The target is a bacterial ParE-like toxin domain-containing protein.

Target sequence: MICGQAGVAIYKASHTFWACYRKLPRNIQQLADKKFELLKQNPRHPSLRLKKTGSHWAARINRDYRALAIEDGDMLIWVWIGKHDEYTRRLG

Starting minibinder sequence: SLRERGVRLSDEFRREFERGASVETIRRIVREIMDVYREARRAGDSRTAVIMEVRFEQVLERHPGFRAEYAEPIRELRAFMAANQ

Co-folded model of the target and the binder:
């Protein structure tokens, strides 16, 4: 939930996230970097559209790209980043 | 279940890590983390595996001396991670 942001102290990314990240176009990598820095500063920033959806959290990179995270206690762990149509399939 | 064991282990690690637990306590927990990680990867439980991976990396950040102590298991884990991208 969004109020879990107050209890979440740690943002991490798994090796699977980085594998996805390395396949992205460079401009998307740069945008993702800016979004994750913004997340650290203000997780409620409207451009992030950070929301819980099923067993994951989702954030918006831009119109075409999304990122997914899982929550564990005080951690939010980014596990995937990619195109919006693949994101829809991953949520089922 | 493996998932339940992973959740409890992650929570135990968080509590002990925040309290500044002894190196011996952290070492015990690390061995369990590595066991659960291997089981999770073999079972296809990617959620549990990711959680264990991240907790282990936190140990290496705080306790660099563990790199030498766990050199062989670290090498095995990293090879396993690379193979299962």

All structures and binding effects described here are predicted by computer, not measured in a laboratory.

With the starting binder as the template, should a mutant with S to A at position 46 and R to A at position 47 be prioritized?

Result: No, predicted binding falls. In the binder's third helix, R47 hydrogen-bonds to the backbone of target S55 and E71 and rests against target I70. Alanine keeps only the I70 contact, and binder E53 also loses its hold on the backbone of target H15. Position 46 makes no lasting contact, so shortening the arginine is the likelier cause.

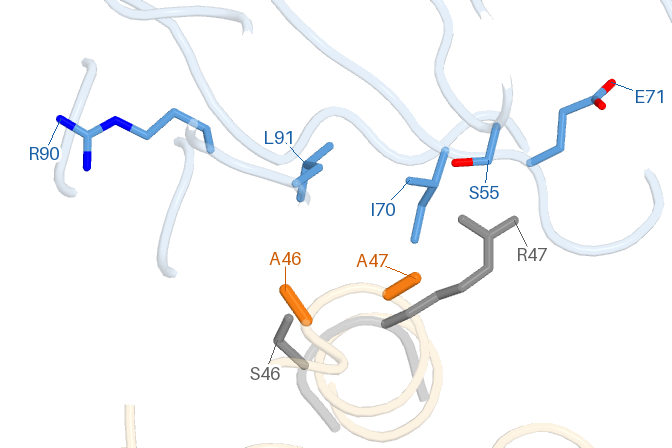
R to A at position 47 and S to A at position 46 near target S55, I70 and E71, with old side chains gray, new ones orange and target residues blue. These views use one predicted model apiece and draw its polar contacts as dashes; only those that persist from model to model count as bonds in the text.

Would S to M at position 10, with V to I at position 54, be a gain or a loss?

Result: A predicted gain, and this mutant becomes the template. In the third helix, I54 meets the same target residues as valine, K12, M75 and I77, and its extra carbon may fill this largely nonpolar patch better. In the first helix, M10 gives up serine's hydrogen bond to target D72. Several contacts elsewhere also disappear, so better packing at 54 is plausible but unproven.

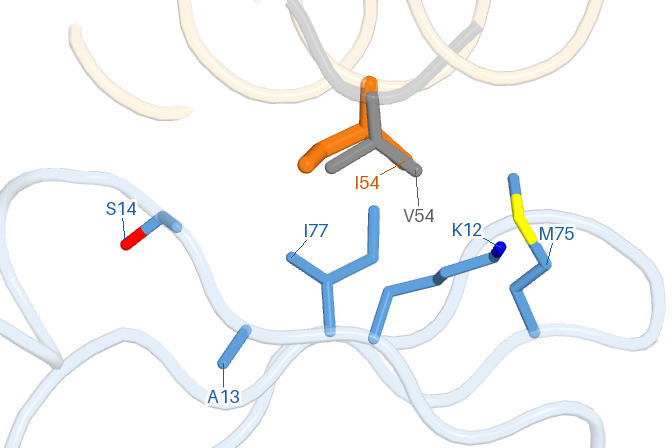
V to I at position 54, beside target K12, M75 and I77.

Is there any benefit from R to V at position 47, G to E at position 65 and R to I at position 78?

Result: None, the mutant is predicted to be a serious liability. Valine still touches target I70 but cannot replace arginine's hydrogen bonds to target S55. Positions 65 and 78, in the fourth helix, have no persistent target contact, though these edits could affect the binder's own fold.

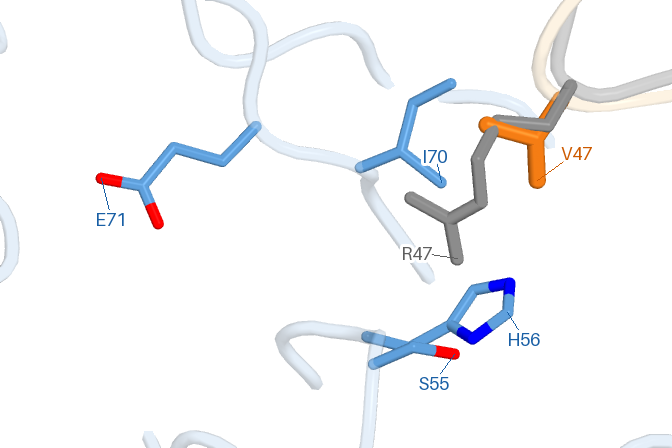
R to V at position 47, near target S55 and I70.

How does predicted affinity change with I to V at position 54 and M to A at position 81?

Result: Predicted affinity falls sharply. V54 still meets target K12, M75 and I77, position 81 in the fourth helix has no stable contact before or after, and binder E53 even gains hydrogen bonds to target H15. A looser fit at 54 would agree with the earlier gain, but the contacts do not explain so large a drop.

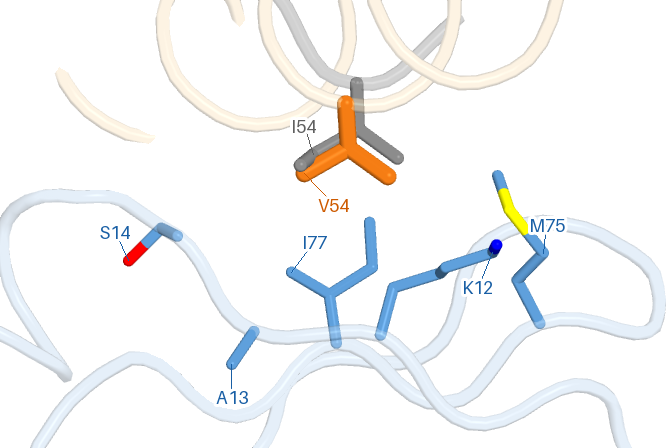
I to V at position 54, beside target K12, M75 and I77.

Does the mutant with V to K at position 50 and Q to W at position 58 give the target a stronger partner than the template?

Result: No, it is predicted to be much weaker, with no reliable bound arrangement. Both positions lie in the third helix. V50 sits against target S14 and I70, where lysine would bring a charge onto a partly oily surface. Q58 only grazes target I10, K12 and M75, but tryptophan may be too bulky for the gap.

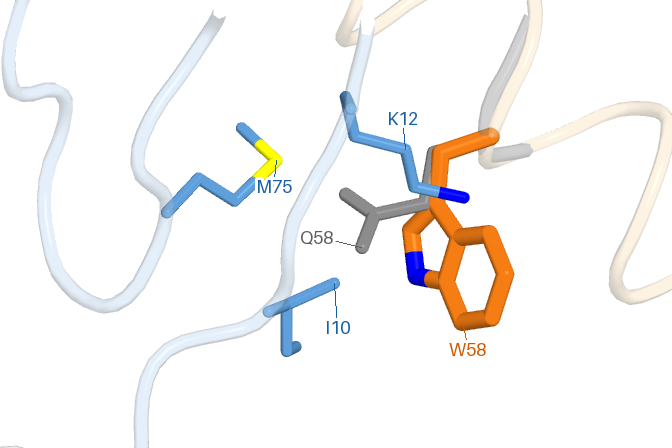
Q to W at position 58, overlaid on the earlier pose near target I10, K12 and M75.

Would you keep or drop the mutant with R to F at position 55 and E to D at position 61?

Result: Drop it, as predicted binding suffers badly and no convincing complex emerges. The template's third helix makes two salt bridges, R55 to target D72 and E61 to target K12. Phenylalanine cannot form the first, and the shorter aspartate may strain the second.

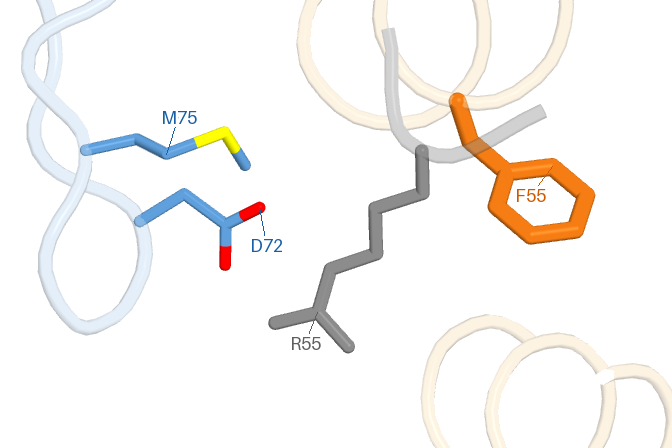
R to F at position 55, overlaid on the earlier pose near target D72 and M75.

Does the mutant with R to Y at position 55, Q to K at position 58 and Q to H at position 85 deserve priority?

Result: No, predicted binding falls steeply and the binder's placement becomes uncertain. Tyrosine removes the positive charge that pairs with target D72, while K58 would put a like charge near target K12. The binder's last residue, Q85, normally leans on target H15, and histidine's effect there cannot be separated from the rest.

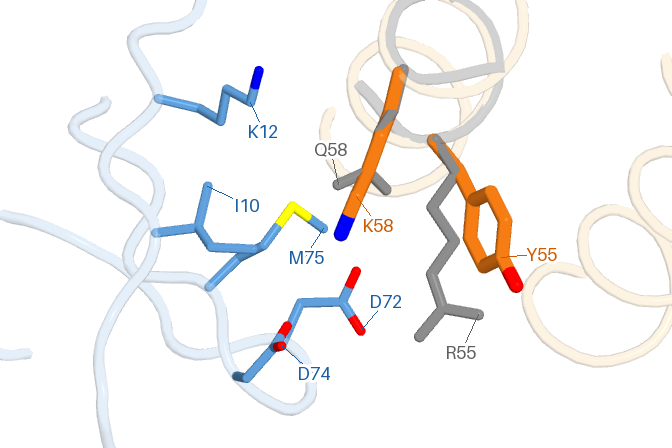
Q to K at position 58 and R to Y at position 55, overlaid on the earlier pose near target K12, D72, D74 and M75.

Would I to F at position 54, with E to D at position 61, count as a gain or a loss?

Result: A large predicted loss. F54 keeps isoleucine's partners and also reaches target S14, but the interface rearranges. D61 hydrogen-bonds to target H15 in place of the bridge to K12, and binder E57 picks up H15 too. Binder R47 loses its bond to the target S55 backbone, V50 leaves target S14, and Q85 leaves H15. The ring may be pushing the helix out of position.

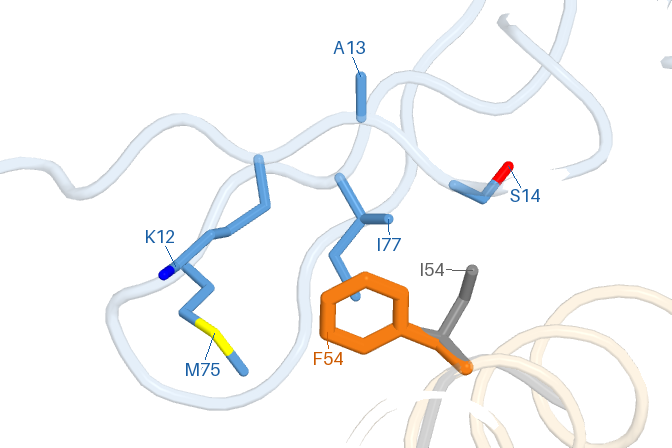
I to F at position 54 near target K12, S14, M75 and I77, with the old binder overlaid on the new pose.

Does binding benefit from R to A at position 38 and I to D at position 54?

Result: No, the predicted harm is severe, and no dependable pose is found. R38, in the second helix, has no regular contact with the target. The likelier problem is D54, which would press a carboxylate against target M75 and I77. Nearby target K12 apparently cannot offset the cost of taking that charge out of water.

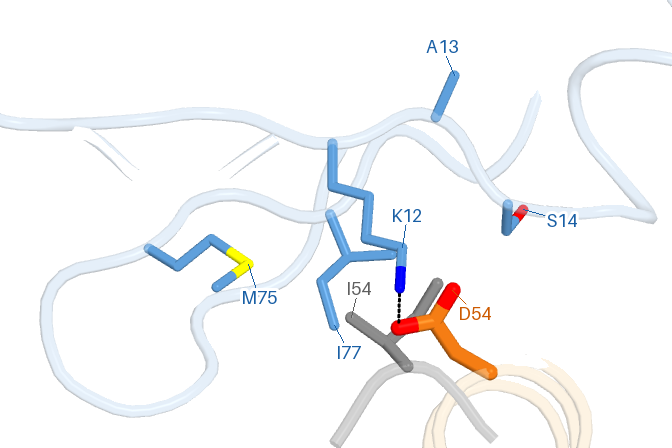
I to D at position 54, beside target K12, M75 and I77.

What happens to predicted affinity with E to D at position 61 and Q to N at position 85?

Result: Predicted affinity falls. Each edit shortens a side chain by one carbon. D61 keeps the salt bridge to target K12, perhaps with poorer geometry, while N85 only brushes target H15. This milder loss suggests that phenylalanine at 55 or 54 contributed much of the damage in the earlier D61 mutants.

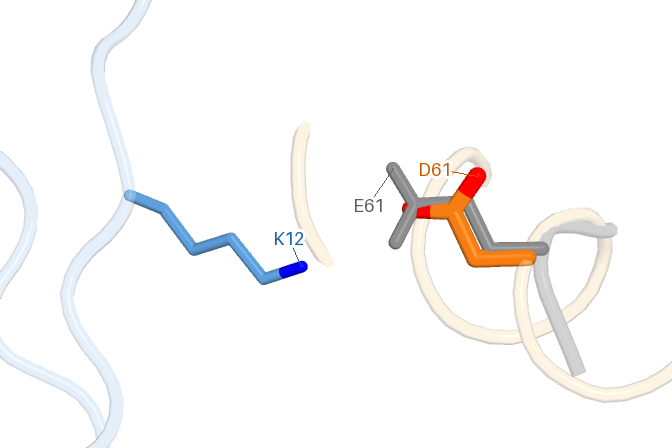
E to D at position 61, beside target K12.

Does the target get a stronger partner from R to T at position 47, I to V at position 51 and E to Q at position 61?

Result: No, a far weaker one is predicted, without a trustworthy pose. Threonine is probably too short for arginine's bonds to target S55, valine trims a third-helix side chain that lies against target D72, and neutral glutamine cannot form a salt bridge with target K12. Any of these could matter.

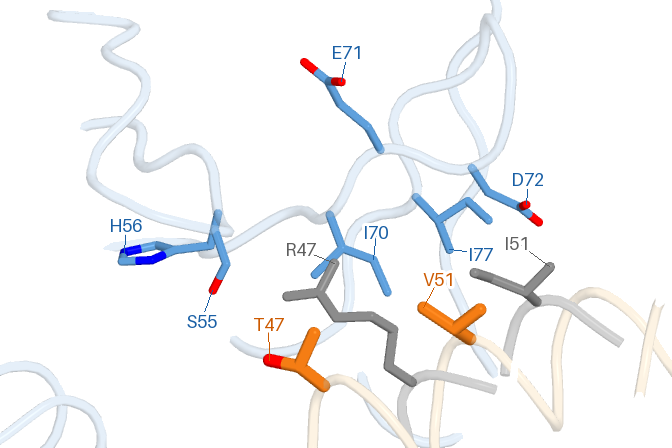
R to T at position 47 and I to V at position 51, near target S55, I70 and D72.

Should the mutant with I to L at position 54, E to L at position 61 and Q to M at position 85 be kept or dropped?

Result: Drop it, since predicted binding deteriorates greatly and the complex is poorly defined. L61 removes the charge facing target K12, and M85 changes the residue resting on target H15. L54 matches isoleucine in size but branches farther from the backbone, which may suit target M75 and I77 less well.

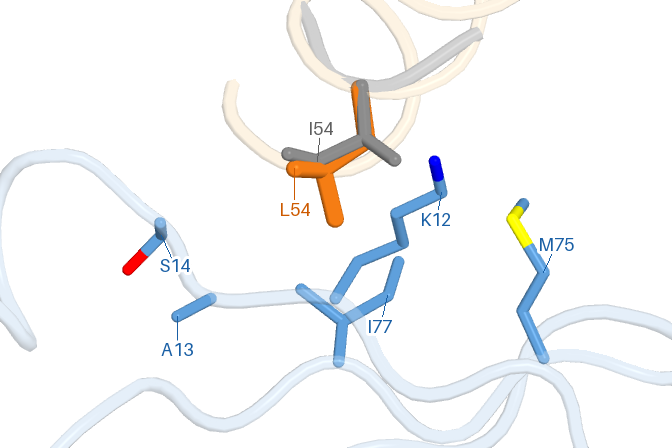
I to L at position 54, overlaid on the earlier pose near target K12, M75 and I77.

Should R to Q at position 47, with I to L at position 54, be prioritized?

Result: No, predicted binding drops heavily, with no settled placement on the target. Glutamine can hydrogen-bond but lacks arginine's reach and charge, so it may miss target S55. Leucine again changes the shape presented to target K12, M75 and I77. Both L54 mutants carry other interface edits, so leucine's share remains uncertain.

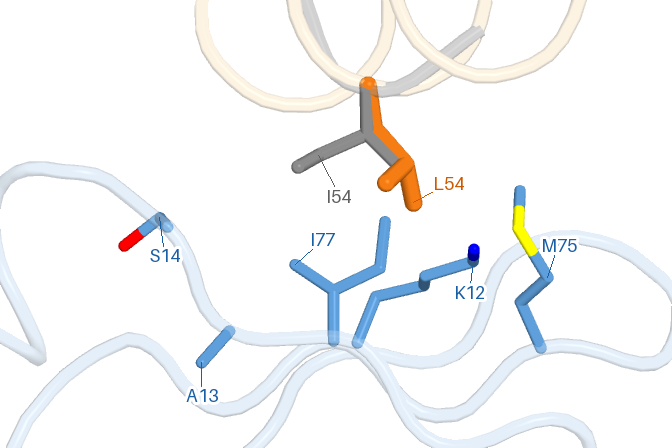
I to L at position 54, overlaid on the earlier pose beside target K12, M75 and I77.

Is D to E at position 11, with Q to M at position 58, a gain or a loss?

Result: A predicted gain, making this mutant the template. Where glutamine only skims the surface, M58 settles against target K12 and M75, although binder V50 loses touch with target S14. Flexible, nonpolar methionine plausibly extends the oily patch around binder I54 without tryptophan's bulk or lysine's charge. Position 11, in the first helix, makes no sustained contact, but its contribution cannot be excluded.

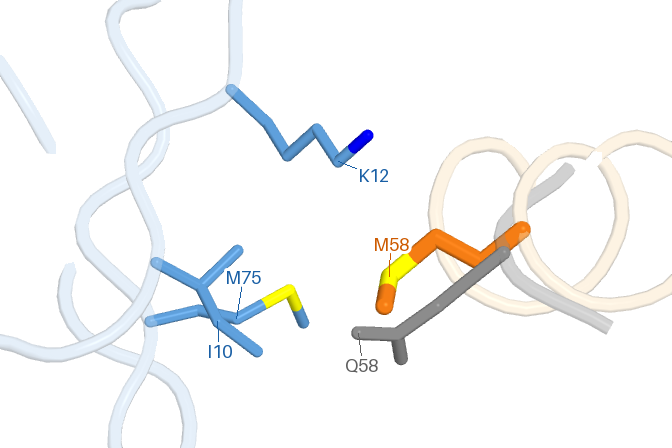
Q to M at position 58, near target I10, K12 and M75.

Is there any benefit from I to G at position 51, R to L at position 55 and E to S at position 61?

Result: None, a major loss is predicted and no credible pose remains. Glycine removes the side chain lying against target I70 and D72 and may loosen the helix. Leucine and serine eliminate the salt bridges to target D72 and K12.

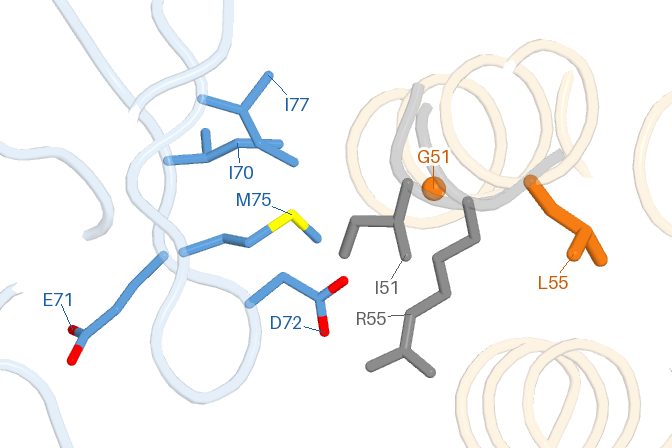
I to G at position 51 and R to L at position 55, overlaid on the earlier pose near target I70, D72 and M75.

How does predicted affinity respond to M to S at position 10, D to G at position 35 and M to A at position 81?

Result: Predicted affinity rises, and this mutant becomes the template. The pose shifts: S10 regains its hydrogen bond to target D72, A81 meets target H15, and binder V50 gains target I77 and V79. This outweighs, it seems, binder M58 leaving target M75, Q85 leaving H15, and binder E18 approaching the like-charged target D74. Position 35, in the second helix, stays without lasting contact. No single edit can be credited, but A81's presence here hints that valine at 54 drove the loss when those two were paired.

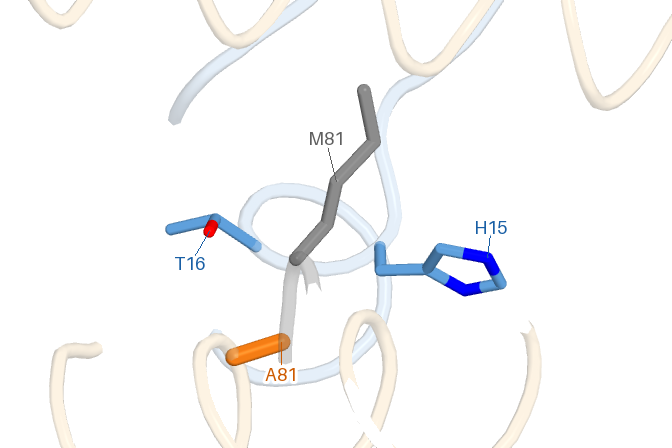
M to A at position 81 near target H15 and T16, with the old binder overlaid on the new pose.

This last template is the best design overall, with a confidently modelled interface and much better predicted binding than the start. It carries D to E at position 11, D to G at position 35, V to I at position 54, Q to M at position 58 and M to A at position 81.

Final sequence: SLRERGVRLSEEFRREFERGASVETIRRIVREIMGVYREARRAGDSRTAVIMEIRFEMVLERHPGFRAEYAEPIRELRAFAAANQ

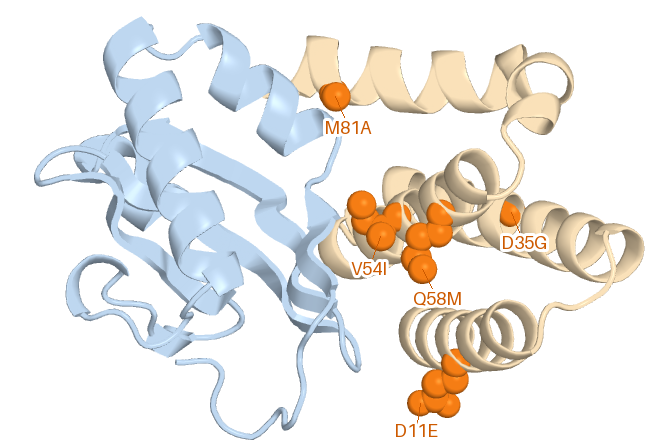
The final complex, with the target pale blue, the binder pale orange and side chains that differ from the start as orange spheres.

The predictions favor a binder whose third helix lays well-fitted nonpolar side chains on the target's strands: V50 and I51 around target I70, I54 on target K12, M75 and I77, and M58 against target K12. Long charged residues flank them, with R47 reaching the target backbone, R55 pairing with target D72 and E61 with target K12. At the edges, binder S10 bonds to target D72, while binder E53, L77 and a small A81 meet target H15.

With the caution that every mutant combines edits, the predictions argue against a charge at 50 or 54, a ring at 54, 55 or 58, lysine at 58, trimming 51, and shortening or neutralizing 47, 55 or 61. At 54 they favor isoleucine even over valine and leucine, suggesting that this part of the target wants a particular shape as well as a nonpolar side chain.